# Working through a nanobody interface with QueH

An arginine on a loop of QueH, the epoxyqueuosine reductase of *Thermotoga maritima*, offers a binder both a charged tip and a long flank to lean against. Our binder for this site on the target is a 118-residue nanobody. Every structure and binding outcome here is computed, and none is measured.

Target sequence: MGTVLIHVCCAPDLLTTIFHVRDAEFFFYNPNIQPLSEYEKRREAVDKVANHFSLNVRYGEYSTEEIRKWYTAVKDYKDLGEGSKRCERCISFLLERTAQEARKRGHESFSTTLLASPRKNLPMIENIGKTIEEKYGVKFFFKNFRKGGAYQEGVRLSKELGIYRQNYCGCVFSLLERREKHAEISRKRGHM

Starting nanobody: QVQLVESGGGLVQPGGSLRLSCAASGFTFSIHLMIWVRQAPGKGPEWIAYILGSYTDYRDDSTKGRFTISRDNAKNTLYLQMTSLKPEDTALYYCARANPVRLTLLYRGPGTQVTVSS

This is the structural model for those sequences.
């Protein structure tokens, strides 16, 4: 089994993932994360984990051009809500770029820390990974990274290391939906 | 300074048991991956088991079911309980602090010799 290139969405999921992988390199690539300040918090948290455990992490492009490419990939589904086709397209975009990087660098396979997330649909991610595998000829390494107590220990390590924990998926559409829902609740409470 | 000191090795008959200890100092023991590795004469190093927090994993062949890794964070001590020892278990056993992905040994102790004679 050659080296797997693992897409990193965030530090908490990285901490859970490291229990289940050997011979891995990591790729922090997330043009989907907005605003810039949130991206920087997540990047700093990943860097902290990488330094603590001496992990090999490559940081992907976060530029206006990459953000525009991401936006173009998801914009037609922007109003469908979190967990919908929008999120499928977002994950497809991230994993496609990860597979391309894996092929470019000679990795045998690719995967994602999203498989450690308790809020993600693992069968959906598996289907996306398999589709990309066929398209690019790079194996998708599928595993439920939460198993074996890894999630609980990842949470413990996150707290002990003082790792920033995000409170939304990261994309601008998810952020706006969360803010609008909160404003709606406040308006209802304020009229009562 | 990171220090790791093993003890508990010795000469034992086949079928016997030993408990190895590894006293750790100079770092926050509870938040690092600790690993037992052995090296028999004329052979390369072979990892046996590791522990991070309470999460454990074992090499899946010759030692699974006979060896048990554990830790006591209050005493900064790592343990390896060995049972049903075989002549092929004869080796220098050492503990190390490792990265969790490649199991690269970042710091290691000098080791304790285990000899299983038959």
């Amino acid at each position: 089994m050659g080296t797997v290139l693992i897409h990193v969405c965030c530090a908490p999921d990285l901490l859970t993932t490291i229990f289940h992988v050997r011979d891995a390199e990591f790729f922090f690539y997330n043009p989907n994360i907005q605003p810039l300040s949130e991206y920087e918090k997540r990047r700093e948290a990943v860097d902290k984990v990488a330094n603590h455990f001496s992990l090999n992490v490559r940081y992907g492009e976060y530029s206006t051009e990459e953000i525009r490419k991401w936006y173009t990939a998801v914009k037609d589904y922007k109003d469908l809500g979190e967990g919908s086709k929008r999120c499928e397209r977002c994950i497809s975009f991230l994993l496609e770029r990860t597979a391309q990087e894996a092929r470019k660098r000679g990795h045998e396979s690719f995967s994602t820390t999203l498989l450690a997330s308790p809020r993600k649909n693992l069968p959906m991610i598996e289907n996306i990974g398999k589709t990309i595998e066929e398209k690019y000829g790079v194996k998708f390494f599928f595993k439920n990274f939460r198993k074996g107590g890894a999630y609980q220990e990842g949470v413990r390590l996150s707290k002990e290391l003082g790792i920033y924990r995000q409170n939304y998926c990261g994309c601008v559409f998810s952020l706006l939906e969360r803010r609008e829902k909160h404003a709606e609740i406040s308006r209802k409470r304020g009229h009562m | 300074q990171v220090q790791l000191v093993e003890s508990g090795g010795g000469l034992v008959q086949p079928g016997g048991s030993l408990r190895l200890s590894c006293a750790a100092s100079g770092f926050t023991f509870s938040i690092h991956l600790m690993i037992w590795v052995r090296q028999a004469p004329g052979k390369g190093p072979e990892w046996i088991a590791y522990i991070l927090g309470s999460y454990t994993d074992y090499r899946d062949d010759s030692t699974k079911g006979r060896f048990t890794i554990s830790r006591d964070n209050a005493k900064n001590t790592l343990y390896l309980q060995m049972t049903s020892l075989k002549p092929e278990d004869t080796a220098l056993y050492y503990c190390a602090r490792a990265n969790p992905v490649r199991l690269t040994l970042l710091y290691r102790g000098p080791g304790t010799q285990v000899t299983v004679s038959s």

Numbering runs sequentially along each chain, without an antibody scheme. Initially, the binder's CDR1 loop meets target His52 and Glu160, CDR2 meets target Phe19 and Glu153, and CDR3 lies along that arginine, Arg22. Each step modifies the incumbent, the best design so far.

## Step 1

Would we regret ordering serine 30 to glutamate with arginine 102 to histidine? Probably: predicted binding gets far worse, and no reliable pose emerges. Histidine likely forfeits Arg102's salt bridges to target Asp23 and Glu25, while glutamate brings negative charge near target Glu160. Either could be responsible.

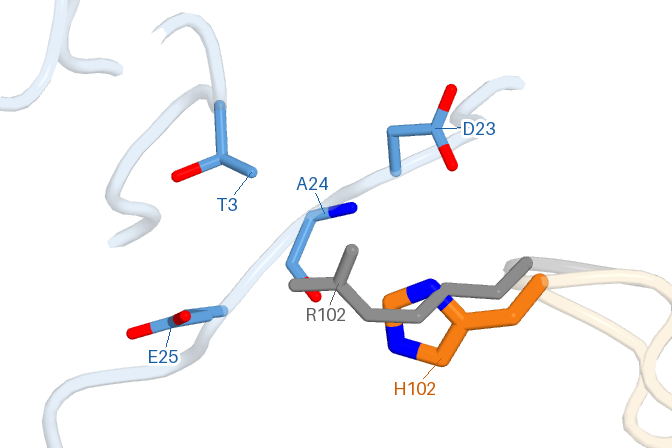
Arginine 102 to histidine, with the old side chain gray, the new one orange, and target Asp23 and Glu25 blue. Each close-up shows one of several predicted models, with close polar atoms joined by dashes; the description keeps to bonds found in a majority of the models.

## Step 2

Do tyrosine 50 to lysine and proline 100 to phenylalanine hold the target more firmly? No, far less firmly in the prediction, which cannot place the binder convincingly. Both original residues hydrogen-bond to target Arg22, and the proline nestles against target Ile18, Phe53 and Leu55. Lysine may repel the arginine, or phenylalanine may be too bulky.

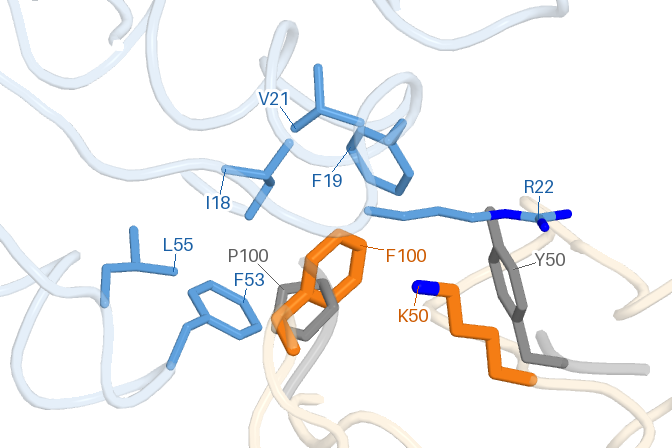
Tyrosine 50 to lysine and proline 100 to phenylalanine, near target Ile18, Arg22 and Phe53.

## Step 3

What is the binding outcome of histidine 32 to tyrosine? No meaningful shift is predicted. Either ring rests against target His52. New contacts appear elsewhere, but binder Arg102 loses its salt bridge to target Asp23. The starting design remains the incumbent.

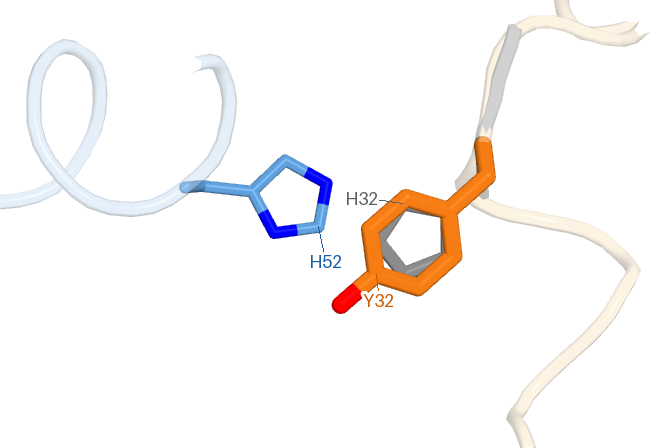
Histidine 32 to tyrosine, beside target His52.

## Step 4

Does tyrosine 55 to valine with arginine 102 to lysine hurt binding? No, the pair is modelled as essentially neutral and is not kept. Valine still touches target Phe19 but loses the hydrogen bond to its backbone, and exchanges target Gly148 for Glu153. Lysine bridges only to target Asp23, so retaining positive charge may suffice.

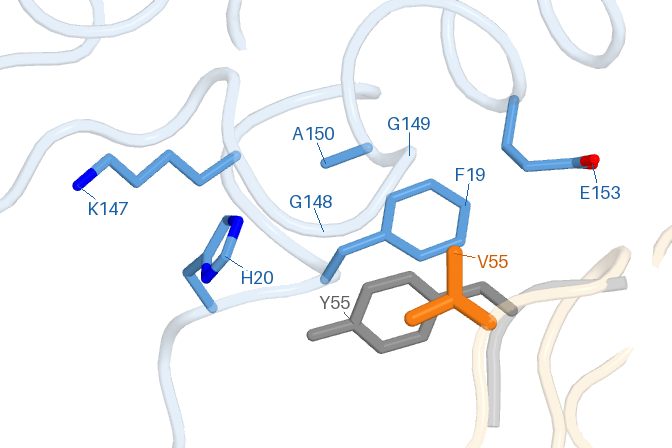
Tyrosine 55 to valine, near target Phe19, Gly148 and Glu153.

## Step 5

Do tyrosine 55 to isoleucine and threonine 56 to isoleucine give the target a stronger partner? Yes, a stronger predicted partner, and both carry forward. Ile55 gives up tyrosine's hydrogen bond but fits against target Phe19, Gly149, Ala150 and Glu153, a surface that may suit a branched hydrocarbon. Ile56 makes no lasting target contact, though an indirect contribution remains possible.

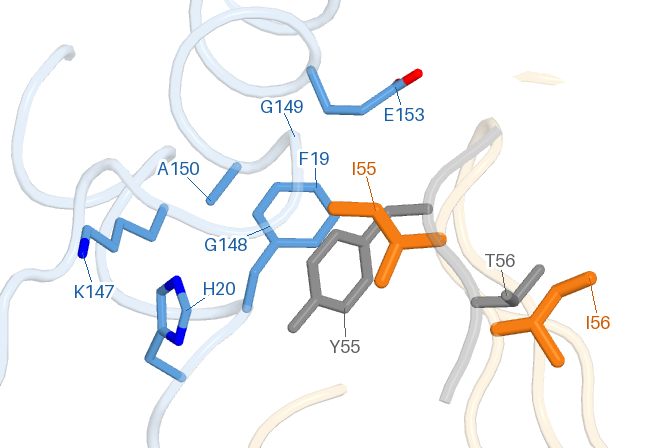
Tyrosine 55 and threonine 56 to isoleucine, with target Phe19, Gly149, Ala150 and Glu153.

## Step 6

Does isoleucine 31 to lysine improve binding, or is it a liability? It is a predicted liability. Lysine adds a hydrogen bond to the backbone of target Glu160 but surrenders packing against target His52 and Leu157. The polar gain apparently fails to repay the lost nonpolar contact.

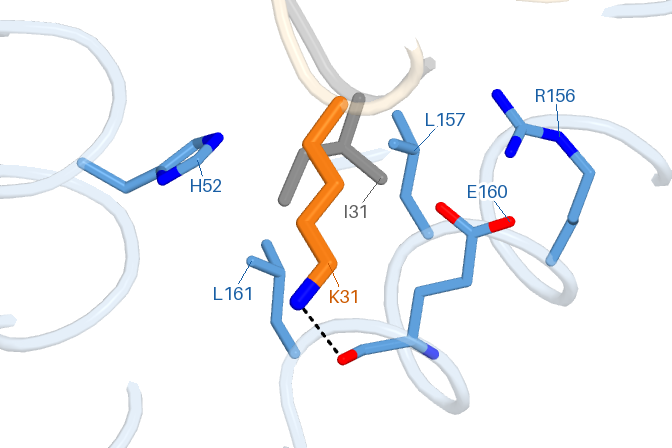
Isoleucine 31 to lysine, among target His52, Leu157 and Glu160.

## Step 7

Is leucine 52 to valine an order we would regret? Probably: computed binding is far worse, with no dependable pose. The binder's leucine reaches target Phe19 and Phe53. Valine is also nonpolar, but it is shorter and may fall short of those rings.

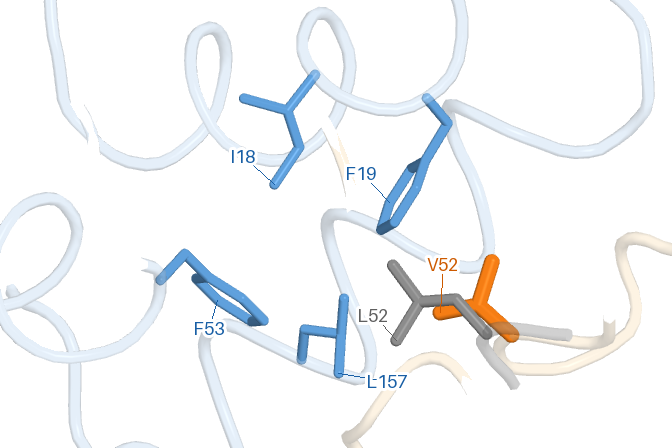
Leucine 52 to valine, with target Phe19, Phe53 and Leu157.

## Step 8

Do isoleucine 31 to tyrosine and histidine 32 to tyrosine tighten the hold on the target? No, the modelled hold is far weaker and the binder's placement uncertain. Both original residues lean on target His52, where adjacent tyrosines might crowd each other.

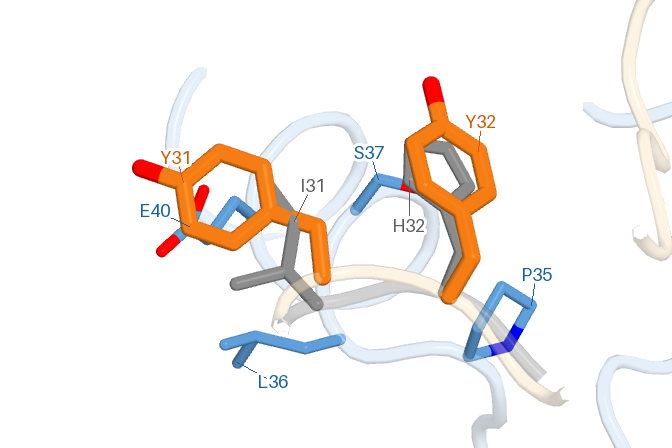
Isoleucine 31 and histidine 32 to tyrosine, with the old binder laid onto the new pose near target Pro35, Leu36 and Glu40.

## Step 9

What comes of isoleucine 31 to tyrosine alone? Predicted binding is about the same, so the incumbent stays. Tyrosine preserves the contacts with target His52, trades target Leu157 for Leu161, and hydrogen-bonds to the backbone of target Glu160. This replacement alone therefore cannot explain step 8.

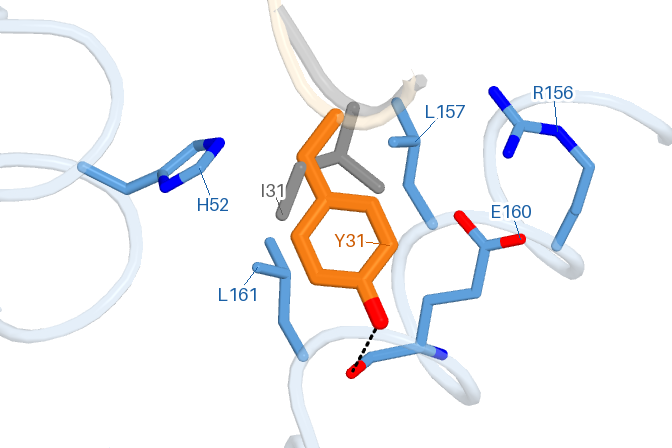
Isoleucine 31 to tyrosine, among target His52, Glu160 and Leu161.

## Step 10

Before we order histidine 32 to asparagine with arginine 102 to glutamate, do they hurt binding? Yes, predicted binding suffers badly, and no trustworthy pose remains. Glutamate puts a like charge where Arg102 pairs with target Glu25. Repulsion is plausible, but removing the ring that meets target His52 may also matter.

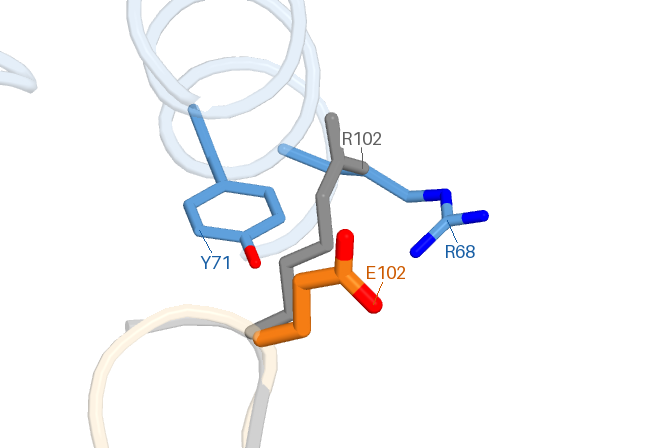
Arginine 102 to glutamate, with the old binder laid onto the new pose near target Arg68 and Tyr71.

## Step 11

Does valine 101 to tyrosine make a stronger partner than the incumbent? No, a weaker one is expected. Valine tucks among target Ile18, Arg22, Ala24, Phe26 and Leu55, with a backbone hydrogen bond to Asp23. Tyrosine only rests against target Asp23 and Ala24, and binder Arg102 loses its bridge to target Glu25. The ring seems too large for this niche.

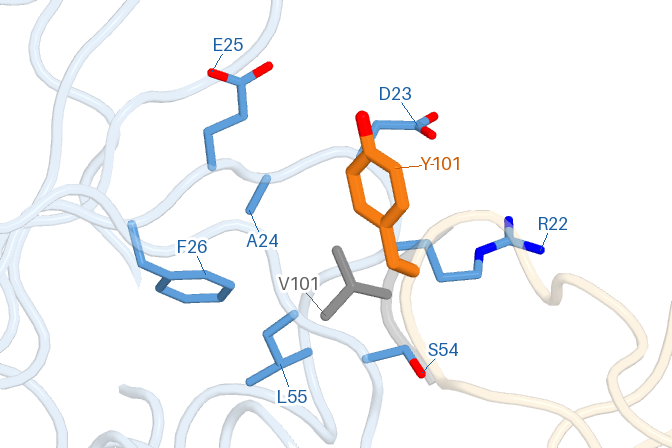
Valine 101 to tyrosine, near target Asp23, Ala24 and Phe26.

## Step 12

Is asparagine 99 to histidine with leucine 103 to aspartate an improvement or a liability? A severe liability in the model, which finds no convincing pose. Asn99 hydrogen-bonds to the backbone of target Phe53 and Ser54, while Leu103 lies against target Arg22. Histidine may disrupt those bonds, or aspartate may be a poor substitute for nonpolar packing despite its complementary charge.

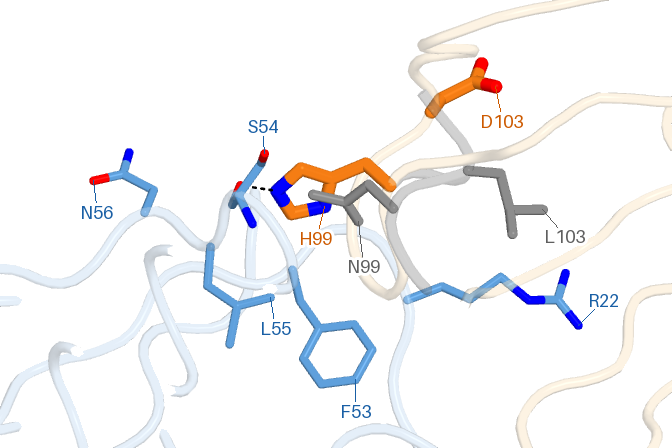
Asparagine 99 to histidine and leucine 103 to aspartate, with target Arg22, Phe53 and Ser54.

## Step 13

Would we regret choosing leucine 52 to tyrosine? Probably: predicted binding gets worse. Tyrosine keeps target Phe19 and Phe53 and adds Ile18 and Leu157. However, target His52 loses its hydrogen bond to binder Ile31 and its packing with binder His32, suggesting that the extra bulk displaces CDR1.

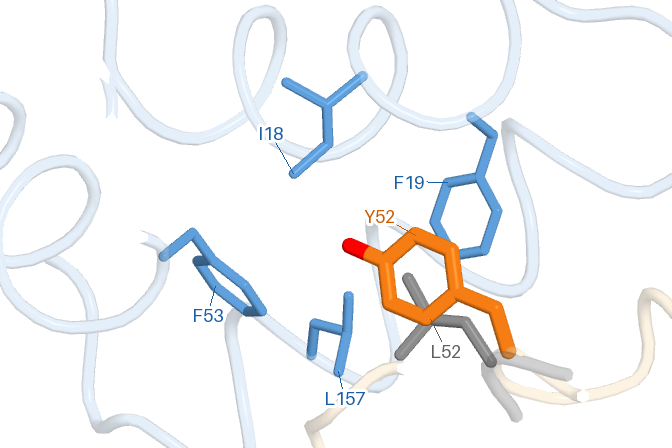
Leucine 52 to tyrosine, among target Ile18, Phe19, Phe53 and Leu157.

## Step 14

Does serine 30 to arginine leave the target bound more firmly? Yes, more firmly by prediction, and it joins the incumbent. Serine offers a backbone hydrogen bond to target Arg156, whereas arginine forms a salt bridge with target Glu160. Its reach and positive charge probably explain the gain.

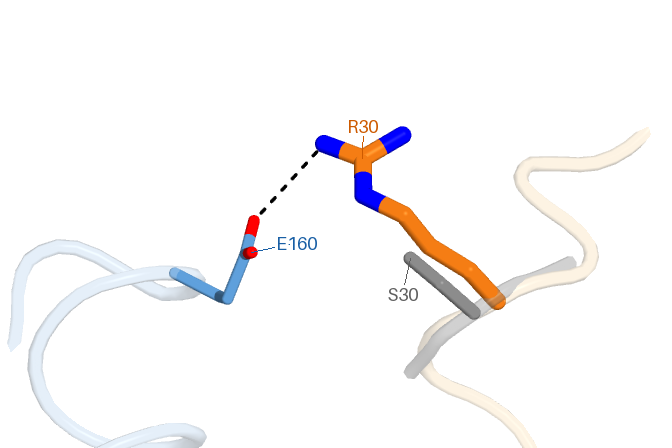
Serine 30 to arginine, beside target Glu160.

## Step 15

What happens to binding with arginine 30 to lysine and isoleucine 31 to arginine? A reduction is predicted. Lys30 keeps the salt bridge to target Glu160, and Arg31 also pairs with that glutamate while still touching target His52. These contacts look favorable and do not explain the loss.

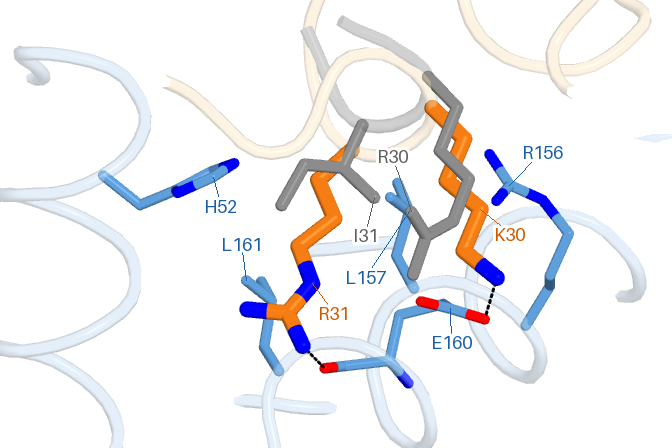
Arginine 30 to lysine and isoleucine 31 to arginine, near target His52, Arg156 and Glu160.

## Step 16

Does histidine 32 to tyrosine hurt the present incumbent? No, it helps predicted binding and is kept. Tyrosine adds a hydrogen bond to the existing packing against target His52, and binder Tyr50 gains one to target Arg22. The His52 bond is absent in step 3, so the replacements adopted since may position the ring differently.

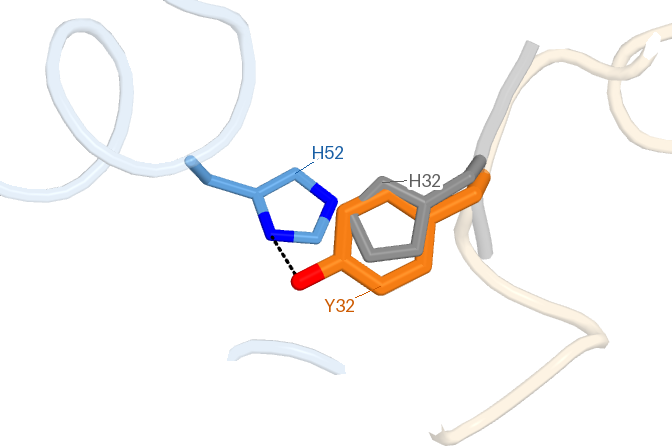
Histidine 32 to tyrosine, next to target His52.

## Step 17

Do glycine 53 to tyrosine and proline 100 to glutamine yield a stronger partner? No, a far weaker predicted one, without a credible pose. The binder's glycine only grazes target Glu153 and Arg156, and a ring may not fit there. Glutamine, flexible and polar, may also spoil proline's fit against target Ile18 and Phe53.

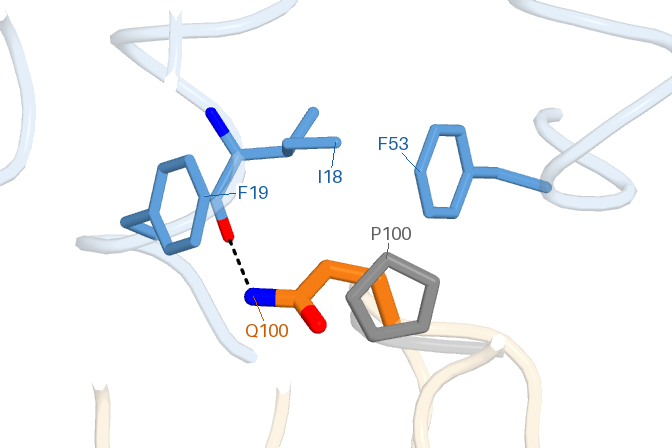
Proline 100 to glutamine, with target Ile18, Phe19 and Phe53.

## Step 18

Is arginine 30 to proline a gain or a liability? It is a liability for computed binding. Proline merely brushes target Arg156, losing the incumbent's backbone hydrogen bond there and its salt bridge to target Glu160. Binder Tyr32 also loses its hydrogen bond to target His52, perhaps because proline reshapes the loop.

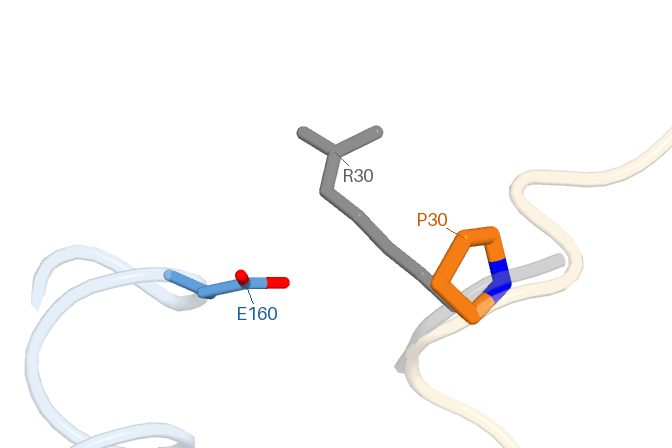
Arginine 30 to proline, beside target Glu160.

## What this target wants

The best design comes from step 16. It combines serine 30 to arginine, histidine 32 to tyrosine, tyrosine 55 to isoleucine and threonine 56 to isoleucine. Its predicted binding is far better than the start's, with moderate confidence in the interface.

Final nanobody: QVQLVESGGGLVQPGGSLRLSCAASGFTFRIYLMIWVRQAPGKGPEWIAYILGSIIDYRDDSTKGRFTISRDNAKNTLYLQMTSLKPEDTALYYCARANPVRLTLLYRGPGTQVTVSS

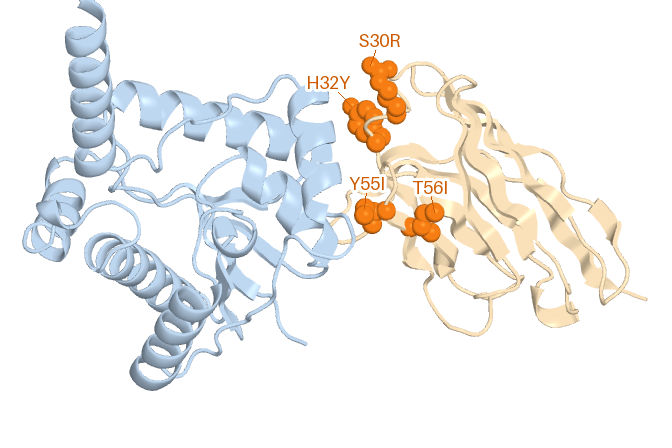
The final complex, with the target pale blue, the binder pale orange and the side chains that differ from the start as orange spheres.

In CDR1, the predictions favor arginine at 30 to reach target Glu160, with isoleucine at 31 and tyrosine at 32 against target His52. In CDR2, they favor a medium-sized leucine at 52 against target Phe19 and Phe53, and the isoleucine pair at 55 and 56. Binder Tyr50 and Ser54 supply hydrogen bonds to target Arg22 and Glu153, respectively, though neither is tested alone.

In CDR3, they favor compact valine at 101 and, on the weaker evidence of paired replacements, proline at 100 and a positive charge at 102 facing target Asp23 and Glu25. They argue against proline at 30, lysine at 31, tyrosines at both 31 and 32, valine or tyrosine at 52, and a bulky ring at 101.